# Interface mutations in a nanobody against a TACK group ribonuclease

The target is a ribonuclease from the TACK group.

Target sequence: MIIAGVDEAGRGAVIGPLVVACVSVRGKYIPKLVSLGVKDSKLLDYDLRFKLANDVRRYAYQIEYKVVDAKTVDKAVYKHKLNRLELTVMAELLNKVKYDIAVIDSPLRDCAKVVSFLSEKVEGRVLAFNYADRKFVTVACASIIAKTIRDGLVEALKEKFGDFGTGYPSDPKTIAFIREHGSEPIPIIRNSWLTVKRLFSVQKTLLDFTVDEKV

Starting nanobody, numbered sequentially along the chain: QVQLVESGGGLAQAGGSLRLSCAASGRTRHALVTAWFRQPPGKEREFVAAGQRFSTSTYYADSVKGRFTISRDNAKNTVYLQMNSLKPEDTAVYYCAAGPYFEAYSEGRFDYWGQGTQVTVSS

Backbone model:
């Protein structure tokens, strides 16, 4: 029996890509992956996670991933279709791997919607759970792969654009980078994010108040 | 700062086999994608095959599909190209290239290059 797990990294980021990963594993290797601690990987630093990702690659049956750049994420957000974009990518990856059962880390609170959408687009059985990376070994493996790939891509982007930190709104280096680059279009920033809009909206708010008075 | 060293080139007869190796050292986290390119005599460098550290998918140029196999040993930071059913048209300098992401198999996506290894296939 082959079990697939699907997860993403970078959905909440304001800088850099969204990465979706799918990992399928033969059932006989599940105990080995448990012993390696894949479900306890969230607190690992980059180097330790990278080493664990190598172990996942060694024991996995198949691994697929897709990188979605900030511009593509923005287009989806402007159309209110970010969840649909993620689910479409998940279906694409599932159609590239062999599995009997797929477990999805749901981007929606309503997991039945995720199962319904994916079941129309993929073969095999699909299950979806919130926080599935804490519960299912294959989802934990997909989480490790997605985060490791995103971390590497973020490091490459920092070499090109400067040290923007993690790319998440909670990171002061990330906020400082966005402020420094101000009104210039930077291809790696998700301009659709509220974080960006709030940093540069003071002038617009005053103008909106004035325009409302005229109209 | 990734260094790539190719080995395993040489002379083969048509129908024979060779196995190329690409050993990566340094900051191997920048070598998430490894590809083989080749430059035949008097021609432009062309894509041969690609593999990824954290994906099991492999990609091949049509001219080598079914004859060449890319594989990897992540513990040794080494990528292999098994070349079977060799043809005189496979004569080229073979280059290993590495980069952080594989979106397309163009030379511009690869930041690090090896020195190349000669493969010569006689009829």
């Amino acid at each position: 029996m082959i079990i697939a797990g699907v997860d993403e990294a970078g959905r909440g980021a304001v800088i850099g890509p969204l990465v979706v990963a799918c990992v399928s594993v033969r059932g006989k290797y599940i105990p080995k992956l448990v012993s390696l601690g894949v479900k306890d990987s969230k607190l690992l630093d980059y180097d330790l996670r990278f080493k664990l990702a190598n172990d996942v690659r060694r024991y996995a049956y198949q691994i697929e991933y897709k990188v979605v750049d900030a511009k593509t994420v923005d287009k989806a957000v402007y159309k209110h279709k970010l969840n649909r974009l993620e689910l479409t990518v998940m279906a694409e990856l599932l159609n590239k791997v062999k599995y009997d059962i797929a477990v999805i880390d749901s981007p929606l609170r309503d997991c039945a919607k995720v199962v319904s959408f994916l079941s129309e687009k993929v073969e095999g059985r699909v299950l979806a759970f919130n926080y599935a990376d804490r519960k299912f070994v294959t989802v934990a493996c997909a989480s490790i792969i997605a985060k490791t790939i995103r971390d590497g891509l973020v490091e490459a982007l920092k070499e090109k654009f400067g040290d923007f930190g993690t790319g998440y709104p909670s990171d002061p280096k990330t906020i400082a980078f966005i402020r420094e680059h101000g009104s210039e279009p930077i291809p790696i920033i998700r301009n659709s994010w509220l974080t960006v809009k709030r940093l540069f909206s003071v002038q617009k708010t005053l103008l909106d108040f004035t325009v409302d008075e005229k109209v | 700062q990734v260094q790539l060293v190719e080995s395993g080139g040489g002379l083969a007869q048509a129908g024979g086999s060779l196995r190329l190796s690409c050993a990566a050292s340094g900051r191997t986290r920048h070598a998430l994608v490894t590809a083989w390119f080749r430059q035949p005599p008097g021609k432009e460098r062309e894509f041969v095959a690609a593999g990824q550290r954290f994906s099991t998918s492999t990609y091949y140029a049509d001219s080598v599909k079914g004859r060449f196999t890319i594989s990897r040993d992540n513990a040794k930071n080494t990528v292999y190209l098994q070349m079977n059913s060799l043809k005189p048209e496979d004569t080229a300098v073979y280059y290993c290239a590495a980069g952080p992401y594989f979106e397309a198999y163009s030379e511009g996506r690869f930041d690090y290059w090896g020195q190349g290894t000669q493969v010569t296939v006689s009829s």

All structures and binding effects described here are computed rather than measured.

## 1. R53Q and Y101L

Predicted affinity after R53Q in CDR2 and Y101L in CDR3 is about unchanged, so the starting design remains the template for further mutation. Binder Gln53 trades the arginine's packing against target Phe50 for a hydrogen bond to target Asn54. Binder Leu101 keeps target Leu153 but no longer reaches Tyr65 or Val67. The mutations may each matter little, or they may offset one another.

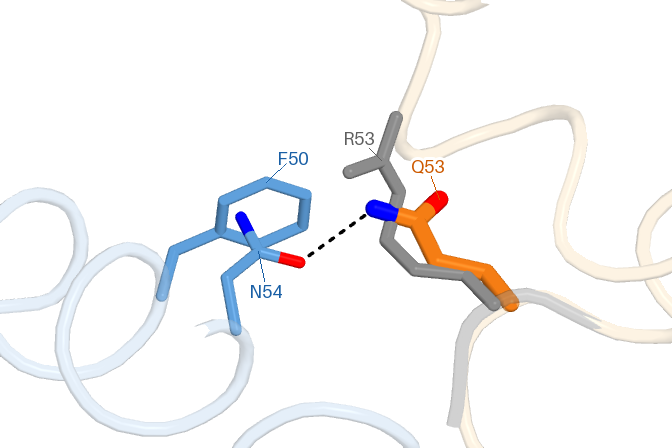
R53Q near target Phe50 and Asn54, with the old side chain gray, the new one orange and target residues blue. In every panel, a dashed line is a polar contact in that particular model; the text counts only contacts that most of the models share.

## 2. F54H and T56K

The binder is modified through F54H and T56K in CDR2, and its predicted affinity falls sharply. In the template, binder Phe54 nestles among target helix residues Phe50, Ala53, Asn54, Ile145, Thr148 and Ile149, while binder Thr56 hydrogen-bonds to the backbone of target Ile63. The candidate cannot be placed reliably. Histidine is plausibly too polar for this largely hydrophobic pocket, although the lysine may also contribute.

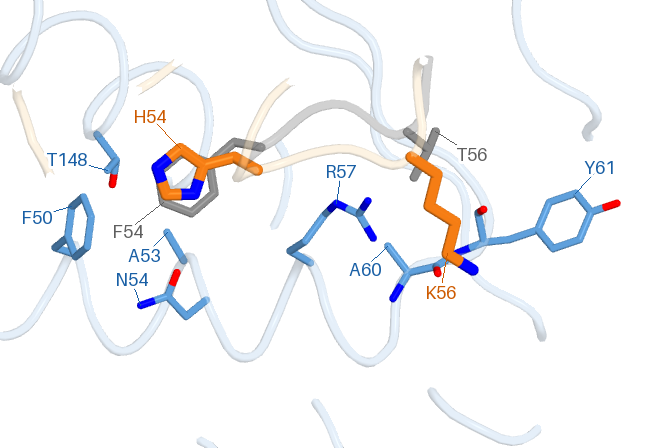
F54H and T56K superimposed on the template's pose, near target Phe50, Asn54, Arg57 and Tyr61.

## 3. R53Q and S55A

If R53Q and S55A in CDR2 are tested, the candidate is predicted to come out ahead, and it becomes the template. Binder Gln53 again hydrogen-bonds to target Asn54. Binder Ala55 gives up the serine's bond to the target Ile63 backbone, stays against target Tyr65 and gains a backbone hydrogen bond to target Arg57. A small nonpolar side chain may seat the loop better, but neither mutation is tested alone.

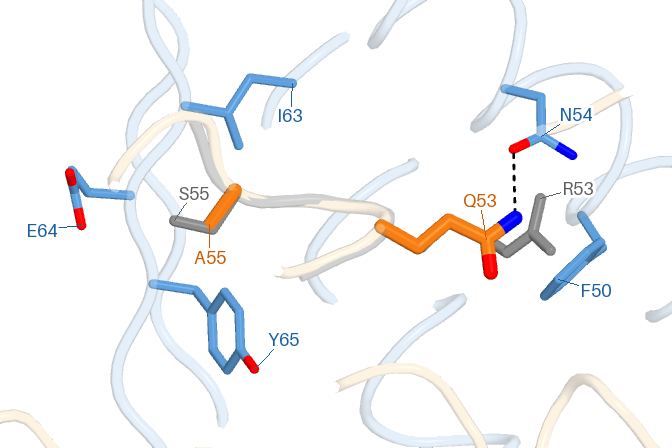
S55A and R53Q with target Phe50, Asn54, Ile63, Glu64 and Tyr65.

## 4. R29I and Y101L

Computed affinity after R29I in CDR1 and Y101L in CDR3 is greatly reduced, and the template stands. Binder Arg29 normally lies against target Tyr46 and Phe50 and forms a salt bridge with Asp47, which isoleucine cannot do. No dependable complex emerges for this candidate. Since Y101L is tolerated in candidate 1, losing the arginine is the likelier cause, though the backgrounds differ.

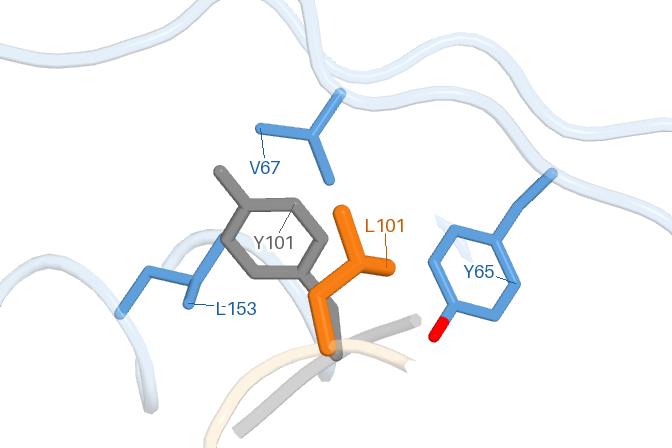
Y101L superimposed on the template's pose, near target Tyr65, Val67 and Leu153.

## 5. S57P and F102P

With S57P in CDR2 and F102P in CDR3, modelled affinity falls steeply, and neither is kept. Binder Pro57 rests against target Glu64 without the serine's hydrogen bond, and binder Pro102 meets target Tyr65, which the phenylalanine only grazed. The salt bridge from binder Arg29 to target Asp47 also disappears. Proline constrains the backbone, so altered loop shapes may underlie this more distant change.

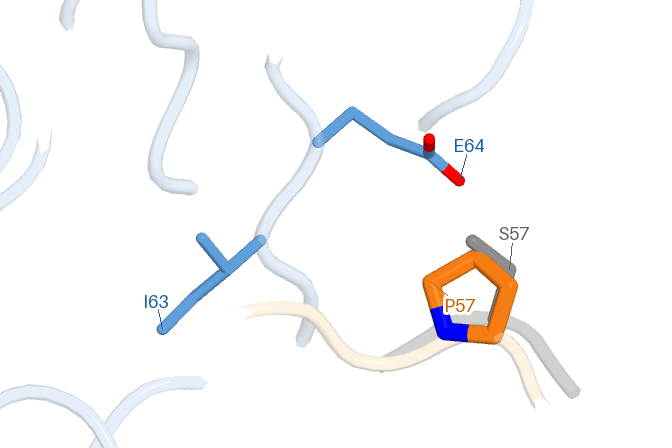
S57P beside target Ile63 and Glu64.

## 6. Q52K and F54T

A candidate carrying Q52K and F54T in CDR2 is expected to finish far behind the template and is set aside. Its position on the target is uncertain. In the template, binder Gln52 both touches and hydrogen-bonds to target Tyr65. Lysine puts a charge there, while threonine is probably too small to fill the pocket occupied by binder Phe54.

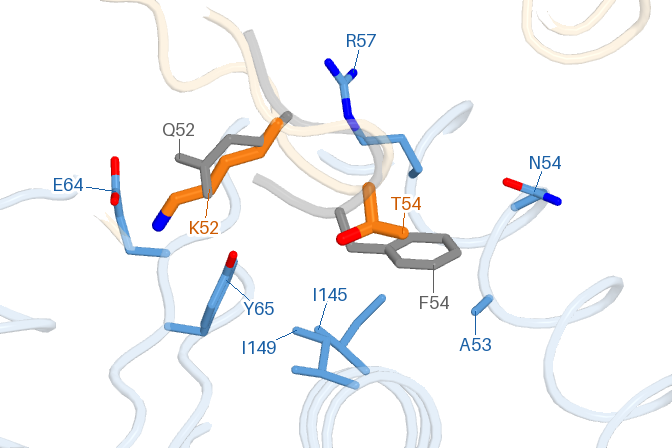
F54T and Q52K superimposed on the template's pose, near target Arg57, Tyr65, Ile145 and Ile149.

## 7. R27W and F54T

Predicted affinity after R27W in CDR1 and F54T in CDR2 is much lower, leaving the template unchanged. Tryptophan cannot reproduce the salt bridge from binder Arg27 to target Glu159, and again no binding mode is well defined. Every candidate lacking binder Phe54 shares this result, which suggests that its ring is an anchor, although each carries another mutation.

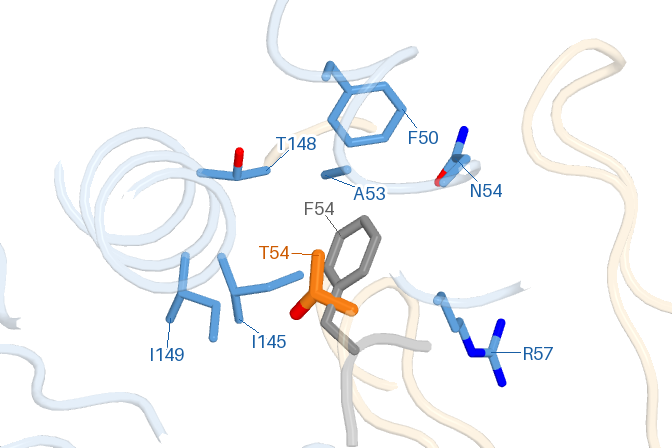
F54T among target Phe50, Ala53, Ile145, Thr148 and Ile149.

## 8. T56A and Y101S

The binder receives T56A in CDR2 and Y101S in CDR3, and its computed affinity drops heavily, so both are discarded. Binder Ala56 loses the threonine's hydrogen bonds to target Ile63 and only skims that strand. Binder Ser101 scarcely reaches target Leu153, whereas the tyrosine covered Tyr65, Val67 and Leu153. Both shorter side chains give up contact, and either could account for the decline.

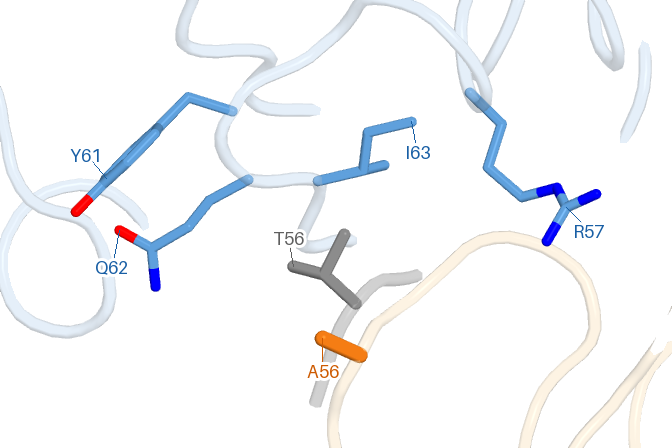
T56A with target Arg57, Tyr61, Gln62 and Ile63.

## 9. A55W and Y101W

If A55W in CDR2 and Y101W in CDR3 are tested, they are predicted to trail the template by a wide margin, and neither is retained. The modelled complex is too uncertain to show new contacts. Binder Ala55 sits close to target Tyr65 and Arg57, probably leaving little room for an indole ring. The effect of binder Trp101 cannot be separated.

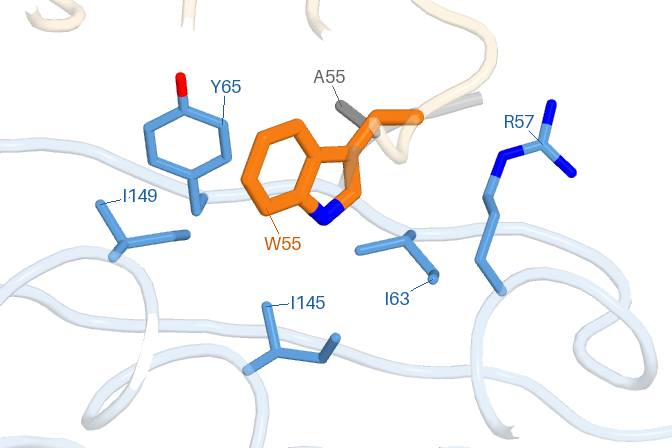
A55W with target Arg57, Ile63, Tyr65, Ile145 and Ile149.

## 10. R29N and S57D

Modelled affinity after R29N in CDR1 and S57D in CDR2 is strongly reduced, and the template holds. Binder Asn29 still touches target Tyr46 and Phe50 but lacks the salt bridge to Asp47. Binder Asp57 replaces a hydrogen bond to target Glu64 with a nearby negative charge. Losing an attraction while adding a repulsion plausibly explains the result.

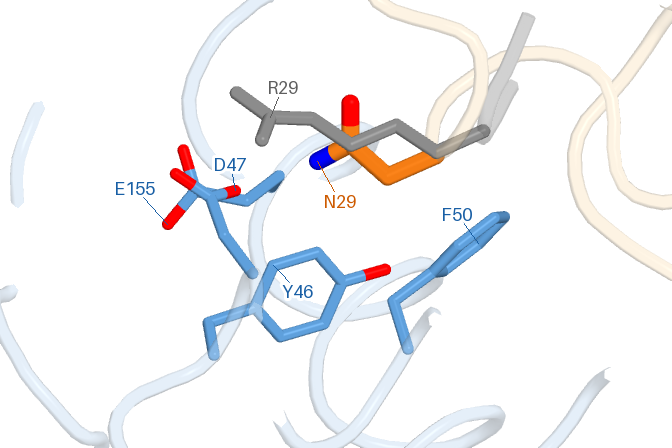
R29N with target Tyr46, Asp47, Phe50 and Glu155.

## 11. A55V and Y105D

The binder is altered through A55V in CDR2 and Y105D in CDR3, and its predicted affinity falls sharply. Neither is carried forward. Binder Val55 keeps the alanine's interactions and adds packing against target Ile63 and Glu64, while binder position 105 makes no persistent target contact before or after. The contacts do not explain this loss.

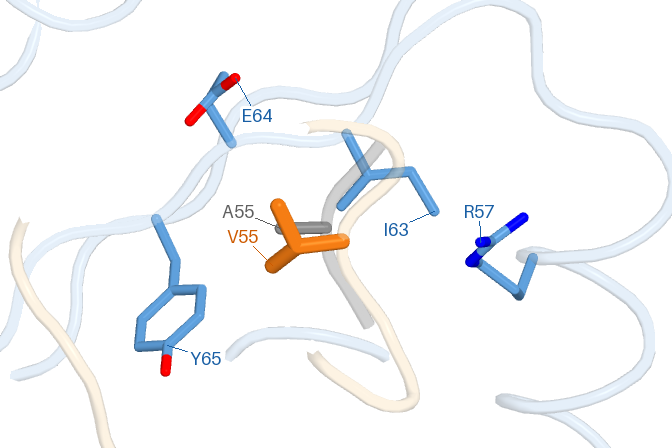
A55V with target Arg57, Ile63, Glu64 and Tyr65.

## 12. V33F and T56M

A candidate with V33F in CDR1 and T56M in CDR2 is expected to come out behind the template, which is retained. Binder position 33 only brushes target Tyr65 with either side chain. Binder Met56 extends its packing to target Ala60 and Tyr61 but forfeits the hydrogen bonds to Ile63, and binder Arg29 loses its packing against target Tyr46 and Phe50. The added surface apparently fails to compensate.

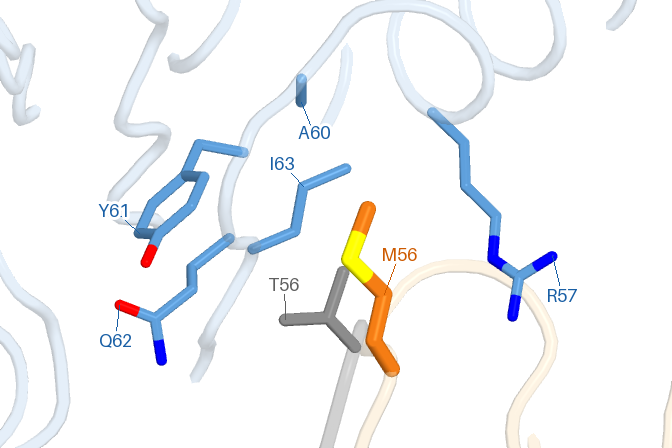
T56M with target Arg57, Ala60, Tyr61, Gln62 and Ile63.

## 13. H30I and Q52H

Predicted affinity after H30I in CDR1 and Q52H in CDR2 is greatly improved, and this candidate becomes the template. Where binder His30 leaned on target Glu159, Ile30 lies against target Gly152, Glu155 and Ala156, and nearby binder Leu32 now engages target Ile149 and Leu153. Glycine and alanine leave an open patch of helix that should suit an aliphatic side chain. Binder His52 preserves the glutamine's interactions with target Tyr65 and adds a backbone hydrogen bond to target Arg57. Either mutation, or both, may supply the gain.

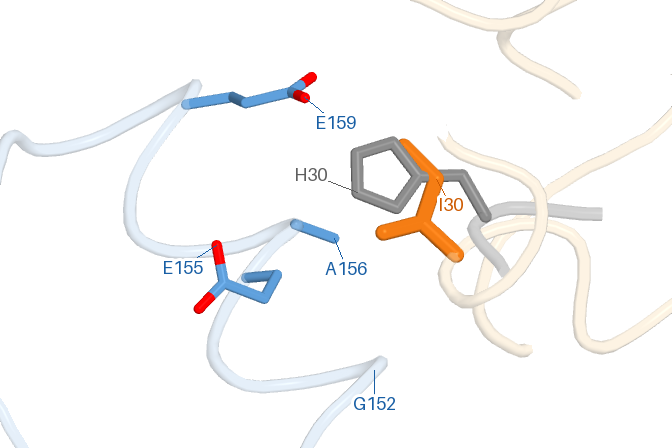
H30I with target Gly152, Glu155, Ala156 and Glu159.

## 14. Q53Y and Y112R

With Q53Y in CDR2 and Y112R in CDR3, computed affinity falls, and the template stays. Binder Tyr53 keeps contact with target Phe50 and Arg57 and adds packing and a hydrogen bond at Asn54. However, binder Arg112 hardly meets target Glu159, to which the tyrosine was hydrogen-bonded, and binder His52 loses its backbone bond to target Arg57. These losses may outweigh the new contacts.

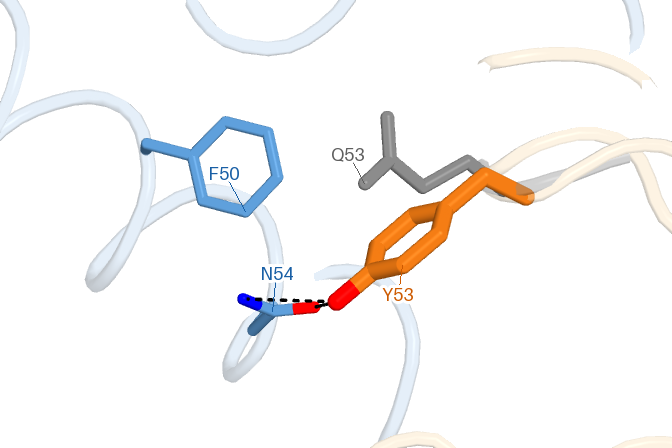
Q53Y beside target Phe50 and Asn54.

## 15. A55W and S57F

If A55W and S57F in CDR2 are tested, the candidate is predicted to land far behind the template, and it is dropped. No trustworthy placement is obtained. Phenylalanine cannot supply the hydrogen bond from binder Ser57 to target Glu64. As in candidate 9, tryptophan at binder position 55 may crowd a closely fitting loop.

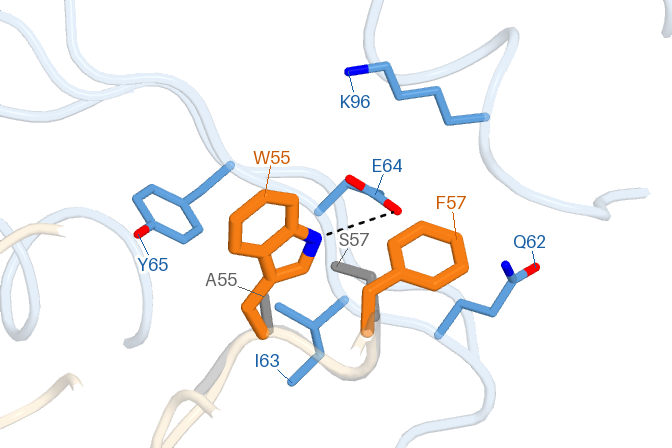
A55W and S57F with target Gln62, Ile63, Glu64, Tyr65 and Lys96.

## 16. T56Y and Y112R

Modelled affinity after T56Y in CDR2 and Y112R in CDR3 is much reduced, so neither is adopted. Binder Tyr56 retains backbone pairing with target Ile63 but trades the threonine's additional bond there for bonds to the target backbone at Arg57 and Ala60. Binder Arg112 now forms a salt bridge with target Glu159. Yet binder His52 and Ala55 lose their backbone bonds to target Arg57, suggesting that the seating of CDR2 matters more than these additions.

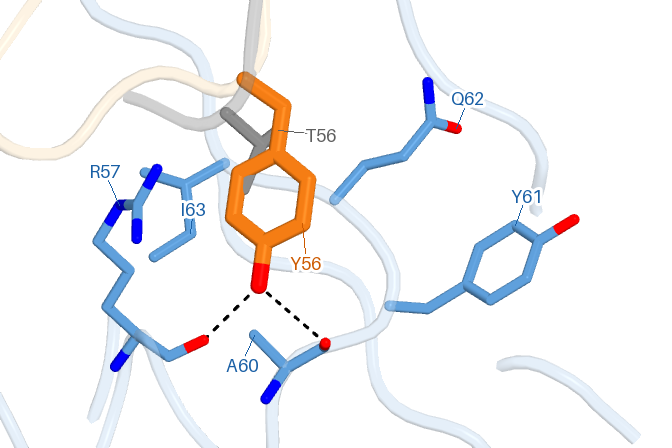
T56Y with target Arg57, Ala60, Tyr61, Gln62 and Ile63.

## 17. G99A and F102V

The binder is modified through G99A and F102V in CDR3, and its predicted affinity rises, so both are kept. Neither position consistently touches the target before or after. Binder Phe54 loses a backbone bond to target Arg57, and binder Tyr101 loses its packing against target Leu153. The contacts do not explain the gain, which might instead reflect a better-organized loop.

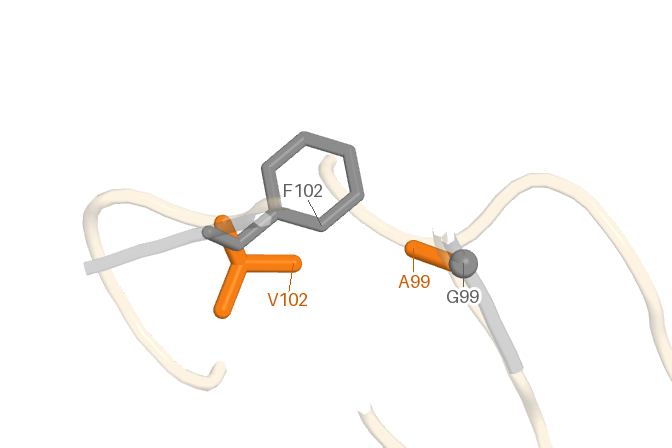
G99A and F102V, with no target residue close enough to be drawn.

## The final design and what the predictions favor

The best design overall carries H30I, Q52H, R53Q, S55A, G99A and F102V, and is predicted to bind far better than the start.

Final sequence: QVQLVESGGGLAQAGGSLRLSCAASGRTRIALVTAWFRQPPGKEREFVAAGHQFATSTYYADSVKGRFTISRDNAKNTVYLQMNSLKPEDTAVYYCAAAPYVEAYSEGRFDYWGQGTQVTVSS

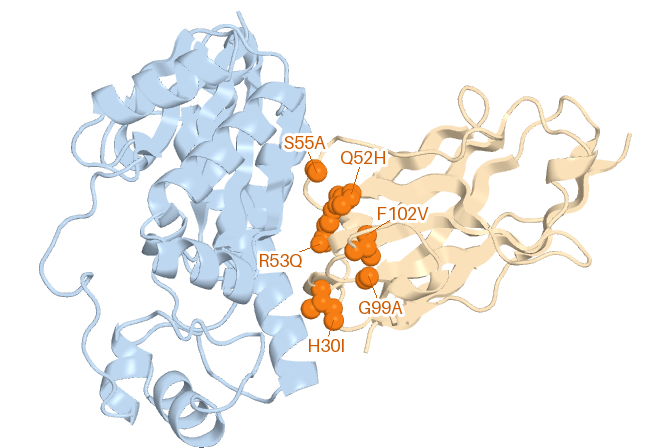
The final complex, with the target pale blue, the binder pale orange and side chains that differ from the start as orange spheres.

Because the mutations come in pairs, preferences at single positions are inferences. The predictions favor a CDR2 fitted closely between the target's helices and strand. This calls for hydrophobic, aromatic binder Phe54 in the pocket around target Phe50, Ile145 and Ile149, a small residue such as alanine at binder position 55, and backbone bonds to target Arg57. Binder His52, Thr56 and Ser57 provide compact hydrogen-bonding partners for target Tyr65, the Ile63 backbone and Glu64, respectively.

In CDR1, the predictions favor positive Arg27 and Arg29 opposite target Glu159 and Asp47, with aliphatic Ile30 and Leu32 along the target helix from Ile149 to Ala156. In CDR3, they favor Ala99 with Val102, while Pro100 and Tyr101 rest against target Ala156 and Val67, and binder Tyr112 hydrogen-bonds to target Glu159.

On the binder, they disfavor small or polar replacements for Phe54, bulk at position 55, shortening or enlarging Thr56, proline, acidic or bulky residues at position 57, and loss of the Arg29 charge. Extra contacts appear to offer little when they cost CDR2 its existing hydrogen bonds.